# Designing a nanobody against a DUF2384 domain-containing protein

How can a nanobody cover exposed aromatic rings while satisfying the acidic side chains and backbone groups around them? That was the problem posed by this site on a DUF2384 domain-containing protein from Gammaproteobacteria. All structures and binding effects here were predicted by computer, and none was measured.

The target: MKRVEKTEHKNISLNFPKLEKCCEELLNEDEKAYLFPILVDWTGSDVNAALWLKSETISAFGGQTGLEVCRSHNSENFVHYIQHIEIGGFA

The starting nanobody: EVQLVESGGRLVRTGGSLRLSCAASGYTGFLLNVGWFRQAPGKEREVVAAISFPNSETWYADSVKGRFTISRDNAKNTVYLQMNSLKPEDTAVYYCARPKDIGVTGLRPEDYDYWGQGTQVTVSS

The two are predicted to dock like this:
């Protein structure tokens, strides 16, 4: 059986050109397929999602932005962090 | 820099209702936990209600449970506080606030970094 569902995710850059441009070499295709729709849903647009990655600092990563975390070869931990945030809630 | 603007505060009678709004200006600033706080003259700022991101779980102080409802409209980048069955004890300046980043889950004023200028709510007998 062909991987039709995965093929449908491979064109992520056509739907999110700003995110693709900022993350092209920093994230693999599976990471992009997971993160990009989530970040766009959260921020409202491809442009806003890219801005968030470039400029919003994250205390859990010592004040790095999401993009800085990915540049330090830490994209797997960034994805895991986003998965944790999706649960939500208060402490 | 994120700017938050509250609106909707006014004079109302005991038993009345009021809806407060909080909008982020110039930035999409409610992609994290958001709280409503209040401060009466001579008192400490206290948390009234909070809404989590992204799941929109809500939290309420005991003094307002069943009377106040927090909500968020992500498309409008706006957070609301619906206040029903108002009492004179609810008289205060109301502030919306957000923390510095998405990972903050606390409910104390010191967990929040950006604050609006506040909107006055006055409840008369």
């Amino acid at each position: 059986m062909k991987r039709v569902e995965k093929t449908e995710h491979k064109n992520i850059s056509l739907n999110f050109p700003k995110l693709e441009k900022c993350c092209e070499e920093l994230l693999n295709e599976d990471e992009k397929a997971y993160l990009f729709p989530i970040l766009v849903d959260w921020t409202g647009s491809d442009v806003n999602a890219a801005l968030w990655l470039k400029s919003e600092t994250i205390s859990a990563f010592g004040g790095q932005t999401g993009l800085e975390v990915c540049r330090s070869h830490n994209s797997e931990n960034f994805v895991h962090y986003i998965q944790h945030i999706e649960i939500g809630g208060f402490a | 820099e994120v700017q938050l603007v509250e609106s909707g505060g006014r004079l109302v009678r005991t038993g009345g209702s009021l809806r407060l709004s909080c909008a982020a200006s110039g930035y999409t600033g409610f992609l994290l936990n958001v709280g409503w706080f209040r401060q009466a003259p001579g008192k400490e700022r206290e948390v009234v209600a909070a809404i989590s991101f992204p799941n929109s779980e809500t939290w309420y102080a005991d003094s307002v449970k069943g009377r106040f409802t927090i909500s968020r409209d992500n498309a409008k980048n706006t957070v609301y506080l619906q206040m029903n069955s108002l009492k004179p004890e609810d008289t205060a300046v109301y502030y919306c606030a957000r923390p510095k980043d998405i990972g903050v889950t606390g409910l104390r004023p010191e967990d929040y970094d950006y604050w609006g200028q506040g909107t006055q709510v006055t409840v008369s007998s």

Residues are numbered sequentially along each chain, without an antibody scheme. At the start, binder N33, A50, S52, W59, T105 and L107 surrounded target F90, in a loop. Binder I102 lay against the target's helical residues W42, W52, Y81 and I85. Each mutant was made from, and compared with, the best design so far, called the baseline. Substitutions always refer to the binder.

1. N55Y with D101L was expected to hurt. In CDR2, N55 had hydrogen-bonded to the backbone of target I87, while D101 in CDR3 had bonded to target S59. Losing these compact polar groups may have mattered, but the mutant could not be placed reliably.

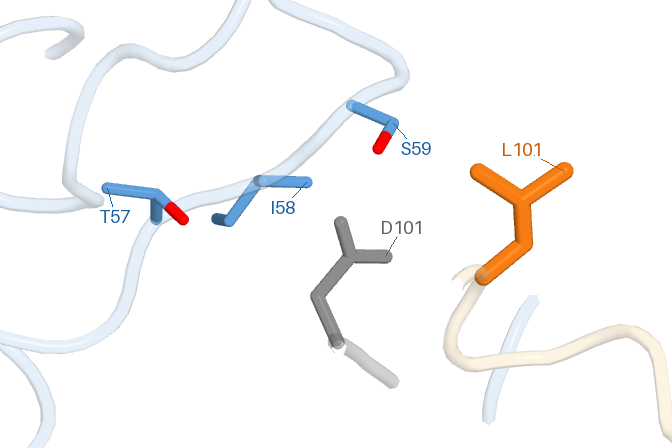
D101L laid onto the earlier pose, with the old side chain gray, the new one orange, and target T57, I58 and S59 blue. Only one of the repeated predictions is pictured each time, with dashes for its possible hydrogen bonds; the text goes by what most predictions agree on, which may be fewer bonds.

2. S52N, K100N and T105F together were inferior by the score. Binder S52 and T105 had flanked target F90, while K100 had only grazed target E56 and T57. Crowding around F90 was possible, though no dependable pose emerged to show it.

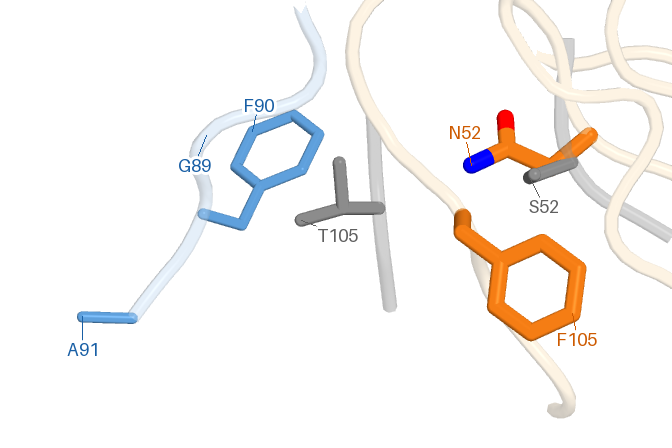
T105F and S52N beside target G89, F90 and A91.

3. S52T with T58L made little difference to the score. Threonine kept serine's contact with target F90 but not G89, and binder N33 lost hold of both. Leucine, like its predecessor, only brushed F90, so its greasier side chain apparently found little to cover.

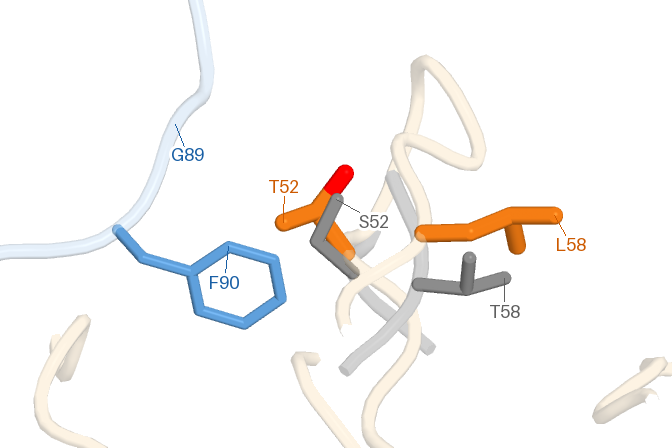
S52T and T58L near target G89 and F90.

4. P54G with G103L was expected to be roughly neutral. G54 traded proline's packing for a backbone hydrogen bond to target W42, while L103 traded a backbone bond for packing against target Y81, H84 and I85. The pose shifted, engaging binder F30 and releasing N33, so gains and losses may have cancelled.

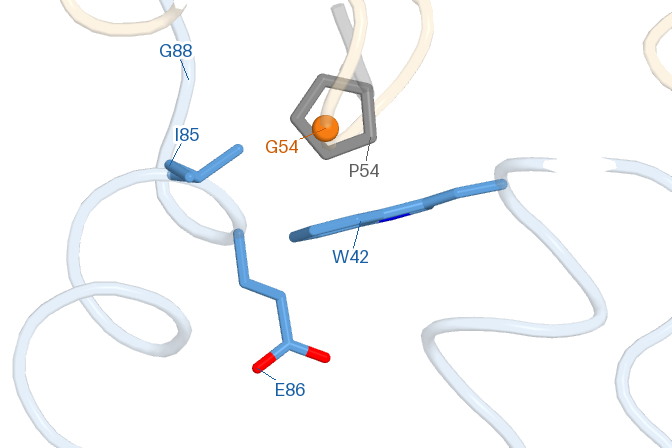
P54G among target W42, I85, E86 and G88.

5. S52K with D101S also scored about level. Lysine reached the backbone of target G88 while still touching F90. S101 gave up aspartate's hydrogen bonds to target S59 but bonded to T57, suggesting that another small polar residue could serve there. Binder F30 again met the target in a shifted pose.

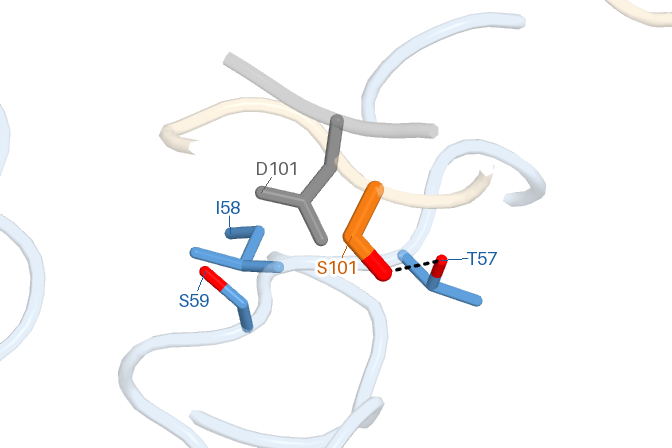
D101S beside target T57, I58 and S59.

6. S52D with E57S was far superior by the score and became the baseline. D52 stayed against target F90, and S57 settled onto the ring that glutamate had only skimmed. The pose shifted, bringing binder F30 onto target T43, N48 and W52. Because F30 had also engaged in neutral mutants, that alone did not explain the gain. Perhaps moving the acid and shortening residue 57 seated CDR2 better.

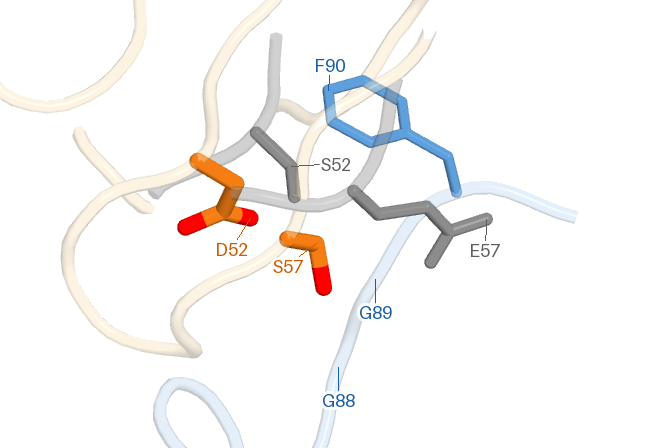
S52D and E57S near target G88, G89 and F90.

7. L32W, A50I and W59L were expected to hurt badly. In CDR1, tryptophan left leucine's partner, target W42, for W52 and E56. Binder I50 and L59 still touched target F90, but binder N55 lost its hydrogen bonds to the target backbone. Reshaping these hydrophobic residues may have disturbed the polar fit nearby.

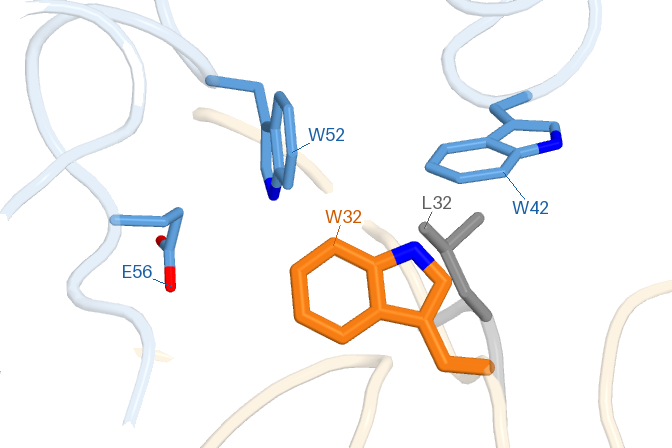
L32W with target W42, W52 and E56.

8. I51F, P54F and R98Y proved far inferior by the score. Binder P54 had rested against target W42 and I85, and I51 had been peripheral. R98, at the base of CDR3, had formed a salt bridge with target E56, which neutral tyrosine could not reproduce. The new pose was too uncertain to interpret.

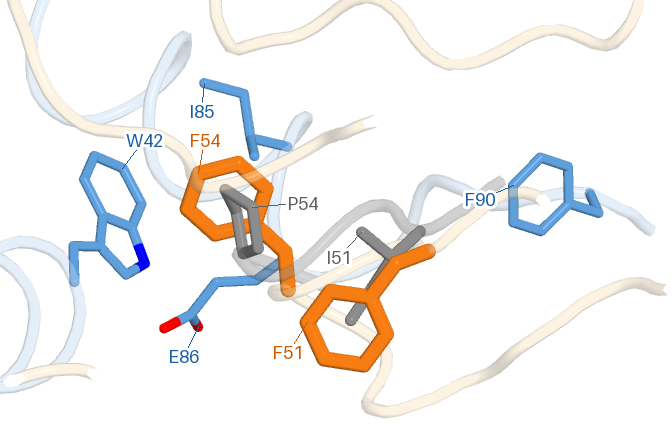
P54F and I51F with target W42, I85, E86 and F90.

9. D101H with T105N was expected to hurt greatly. Histidine hydrogen-bonded to target T57 in place of S59, while asparagine kept threonine's contact with target F90. Despite new backbone bonds from CDR3, binder L32 lost its packing and N55 its hydrogen bonds. Accommodating the ring may have cost contacts elsewhere.

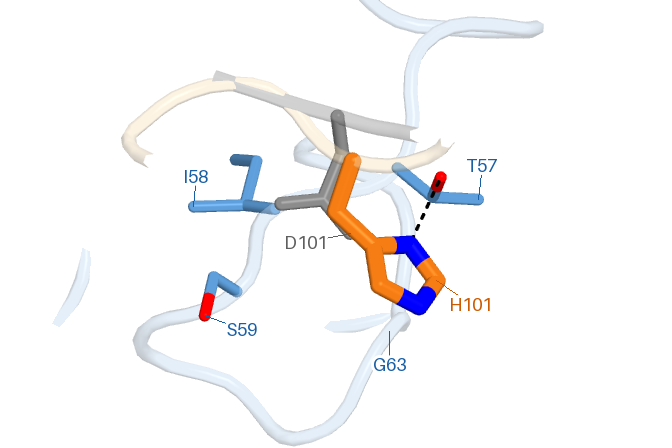
D101H near target T57, I58, S59 and G63, with the old binder laid onto the new pose.

10. By the score, I51V, R98I and T105S were far inferior. Isoleucine abandoned the salt bridge to target E56, whereas V51 stayed peripheral and S105 still touched target F90. Binder I102 and G103 also lost target Y81, hinting that arginine had helped position CDR3.

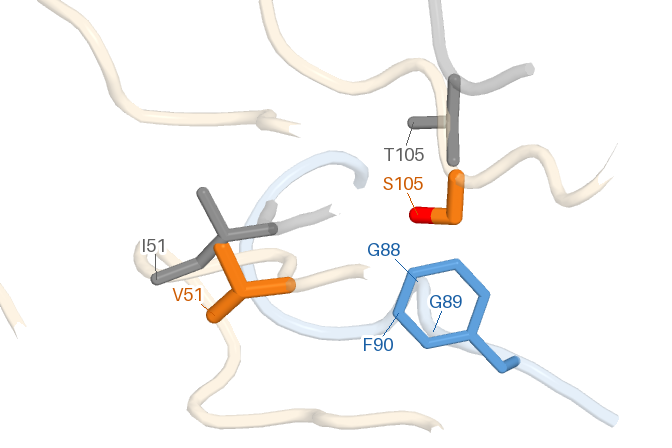
T105S and I51V beside target G88, G89 and F90.

11. L32F, N55T and R98Q were expected to hurt severely. The original residues had packed against target W42, bonded to the backbone of target I85 and G88, and paired with target E56, respectively. Threonine's shorter reach and glutamine's lack of charge were plausible costs, but there was no trustworthy pose to check.

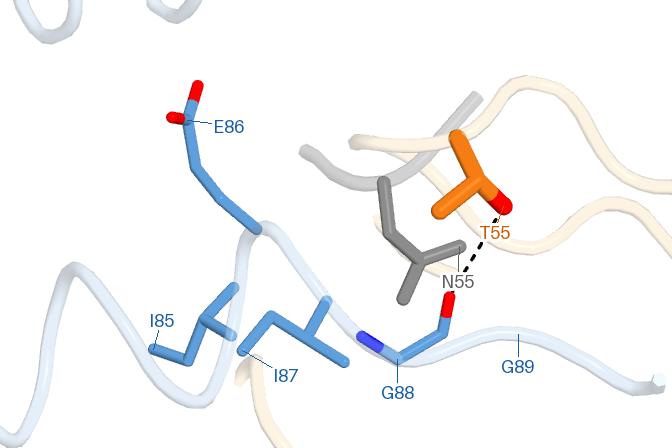
N55T along target residues I85 to G89.

12. I51L with D101W was markedly inferior by the score. L51 remained marginal, while tryptophan lost aspartate's hydrogen bonds to target S59 and found no lasting partner. The pose moved and binder I102 left target W42, suggesting that the large ring did not suit this polar edge.

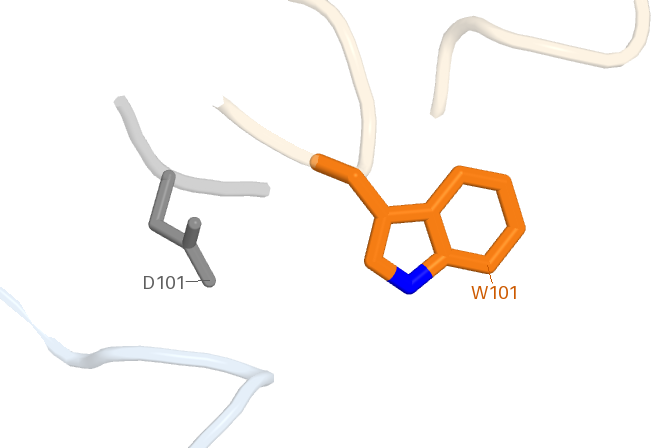
D101W, with the old binder laid onto the new pose and no target residue close enough to draw.

13. S56R, T58I and L107V were expected to help, and all were carried into the baseline. Where serine had made no lasting contact, R56 formed a salt bridge with target D41. V107 kept leucine's packing on target F90, which binder I58 only grazed. The new charge pair seemed the likeliest contributor, although it was not tested alone.

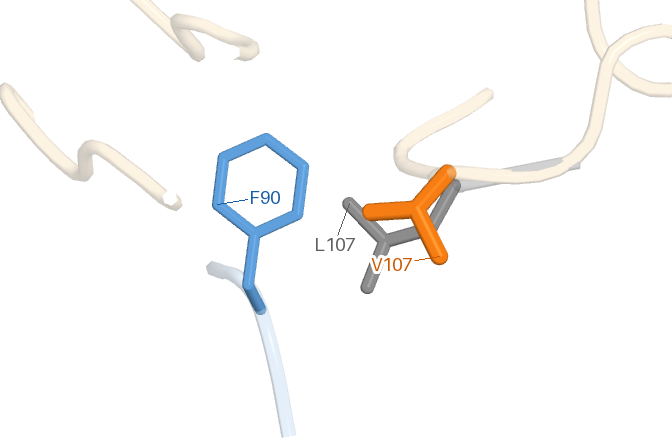
L107V beside target F90.

14. F30V with I102A was inferior by the score. Binder F30 had spread across target T43, N48, L51, W52 and E56, but valine reached only W52. Alanine retained only target I85 from isoleucine's hydrophobic cluster. The smaller side chains probably left the helices less well covered.

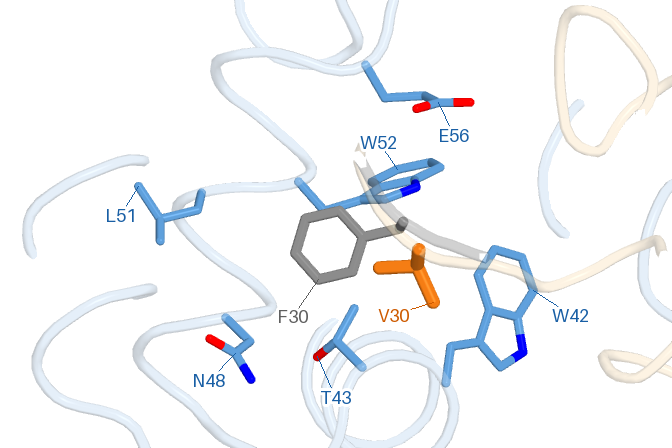
F30V facing target W42, T43, N48, L51, W52 and E56.

15. N55L with G103L was expected to hurt substantially. L55 still packed against target E86 and G88, but its side chain could not hydrogen-bond to the backbone. L103 made the same trade as in the neutral mutant 4. That cast suspicion on N55L, though the baseline and accompanying substitution differed.

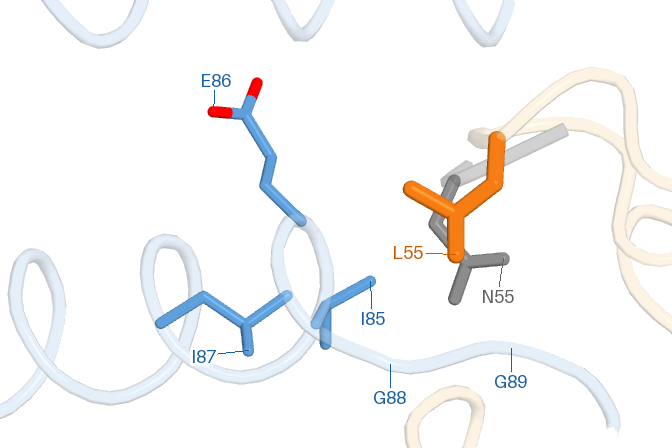
N55L along target residues I85 to G89.

16. G29Y with R98K came out inferior by the score. Tyrosine, like glycine, scarcely met target E56. Lysine kept the positive charge yet lost the salt bridge to that glutamate, and binder I102 slipped from target W52 and Y81. Arginine's reach and forked tip may have mattered beyond its charge.

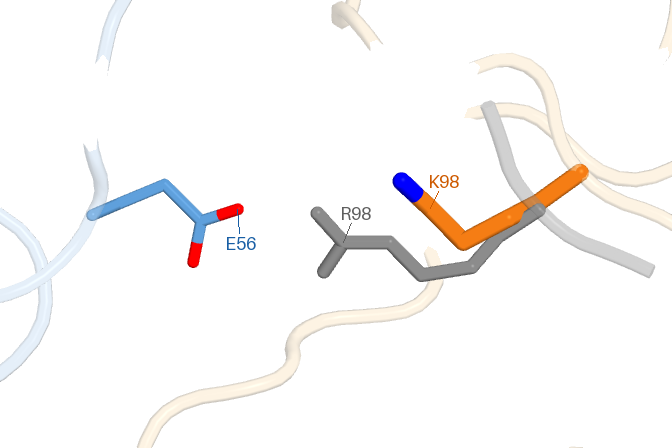
R98K with target E56.

17. L32I, D52R and F53I together were expected to hurt. Both isoleucines only skimmed target W42, against which leucine and phenylalanine had packed. R52 added a hydrogen bond to the backbone of target G89, but binder F30 and N55 lost hydrogen bonds. Poorer coverage of the tryptophan was a plausible cause.

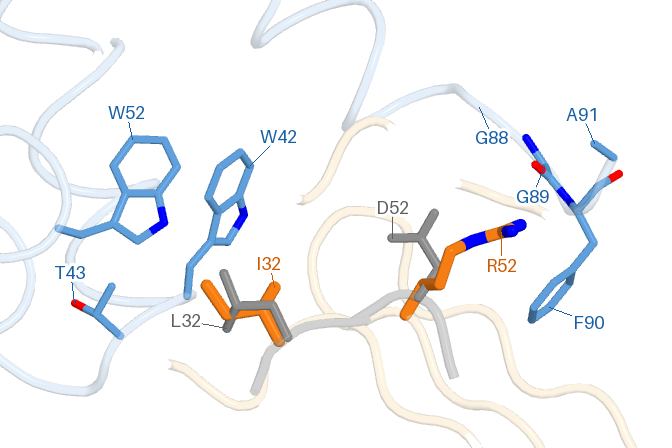
D52R and L32I with target W42, T43, W52 and G88 to A91.

18. I51F, F53T and R56N were much inferior by the score. T53 hardly reached target W42, N56 lost the salt bridge to target D41, and the larger F51 still only brushed target F90. CDR2 had apparently surrendered aromatic packing and a charge pair without compensation.

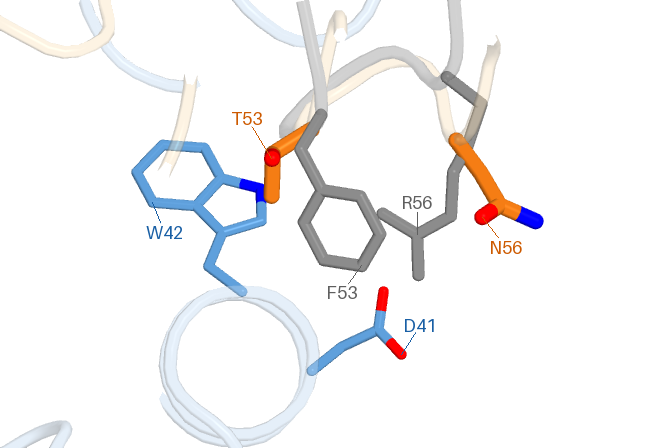
F53T and R56N near target D41 and W42.

19. F30A, D52N and K100E were expected to hurt heavily. Alanine lost phenylalanine's broad packing and its backbone bond to target E56. N52 still touched target F90, while E100 put an acid near target E56. Lost packing probably contributed, and charge repulsion may have added to it.

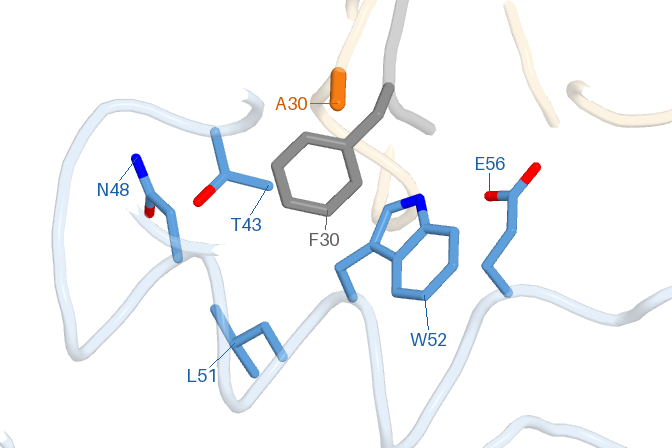
F30A facing target T43, N48, L51, W52 and E56.

The best design overall was mutant 13, carrying D52 and S57 from mutant 6 along with R56, I58 and V107. It was far superior to the start by the score, and its interface was predicted with confidence.

Its sequence: EVQLVESGGRLVRTGGSLRLSCAASGYTGFLLNVGWFRQAPGKEREVVAAIDFPNRSIWYADSVKGRFTISRDNAKNTVYLQMNSLKPEDTAVYYCARPKDIGVTGVRPEDYDYWGQGTQVTVSS

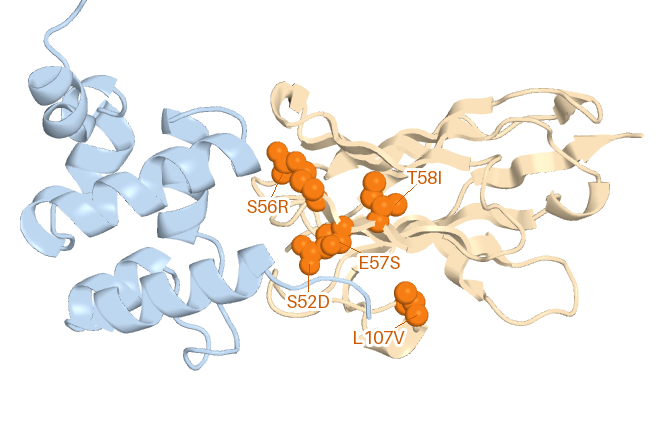
The final complex, with the target pale blue, the binder pale orange and side chains that differ from the start as orange spheres.

So what did this target want? Substitutions always came in groups, so the lessons for single positions remain inferences. Over the target's helices, the predictions favored generous hydrophobic cover: binder F30 and I102 against target W52, with binder L32, F53 and P54 around target W42. Around target F90, they favored binder W59 and the compact A50, D52, S57, T105 and V107.

At the polar edges, they favored binder arginines R56 and R98 opposite target D41 and E56, binder N55 bonding to the target backbone, and a small polar residue at binder position 101, where aspartate held target S59. They disfavored mutants that shrank the hydrophobic anchors, put leucine or a ring at 101, removed the amide of N55, or replaced R98, even with lysine.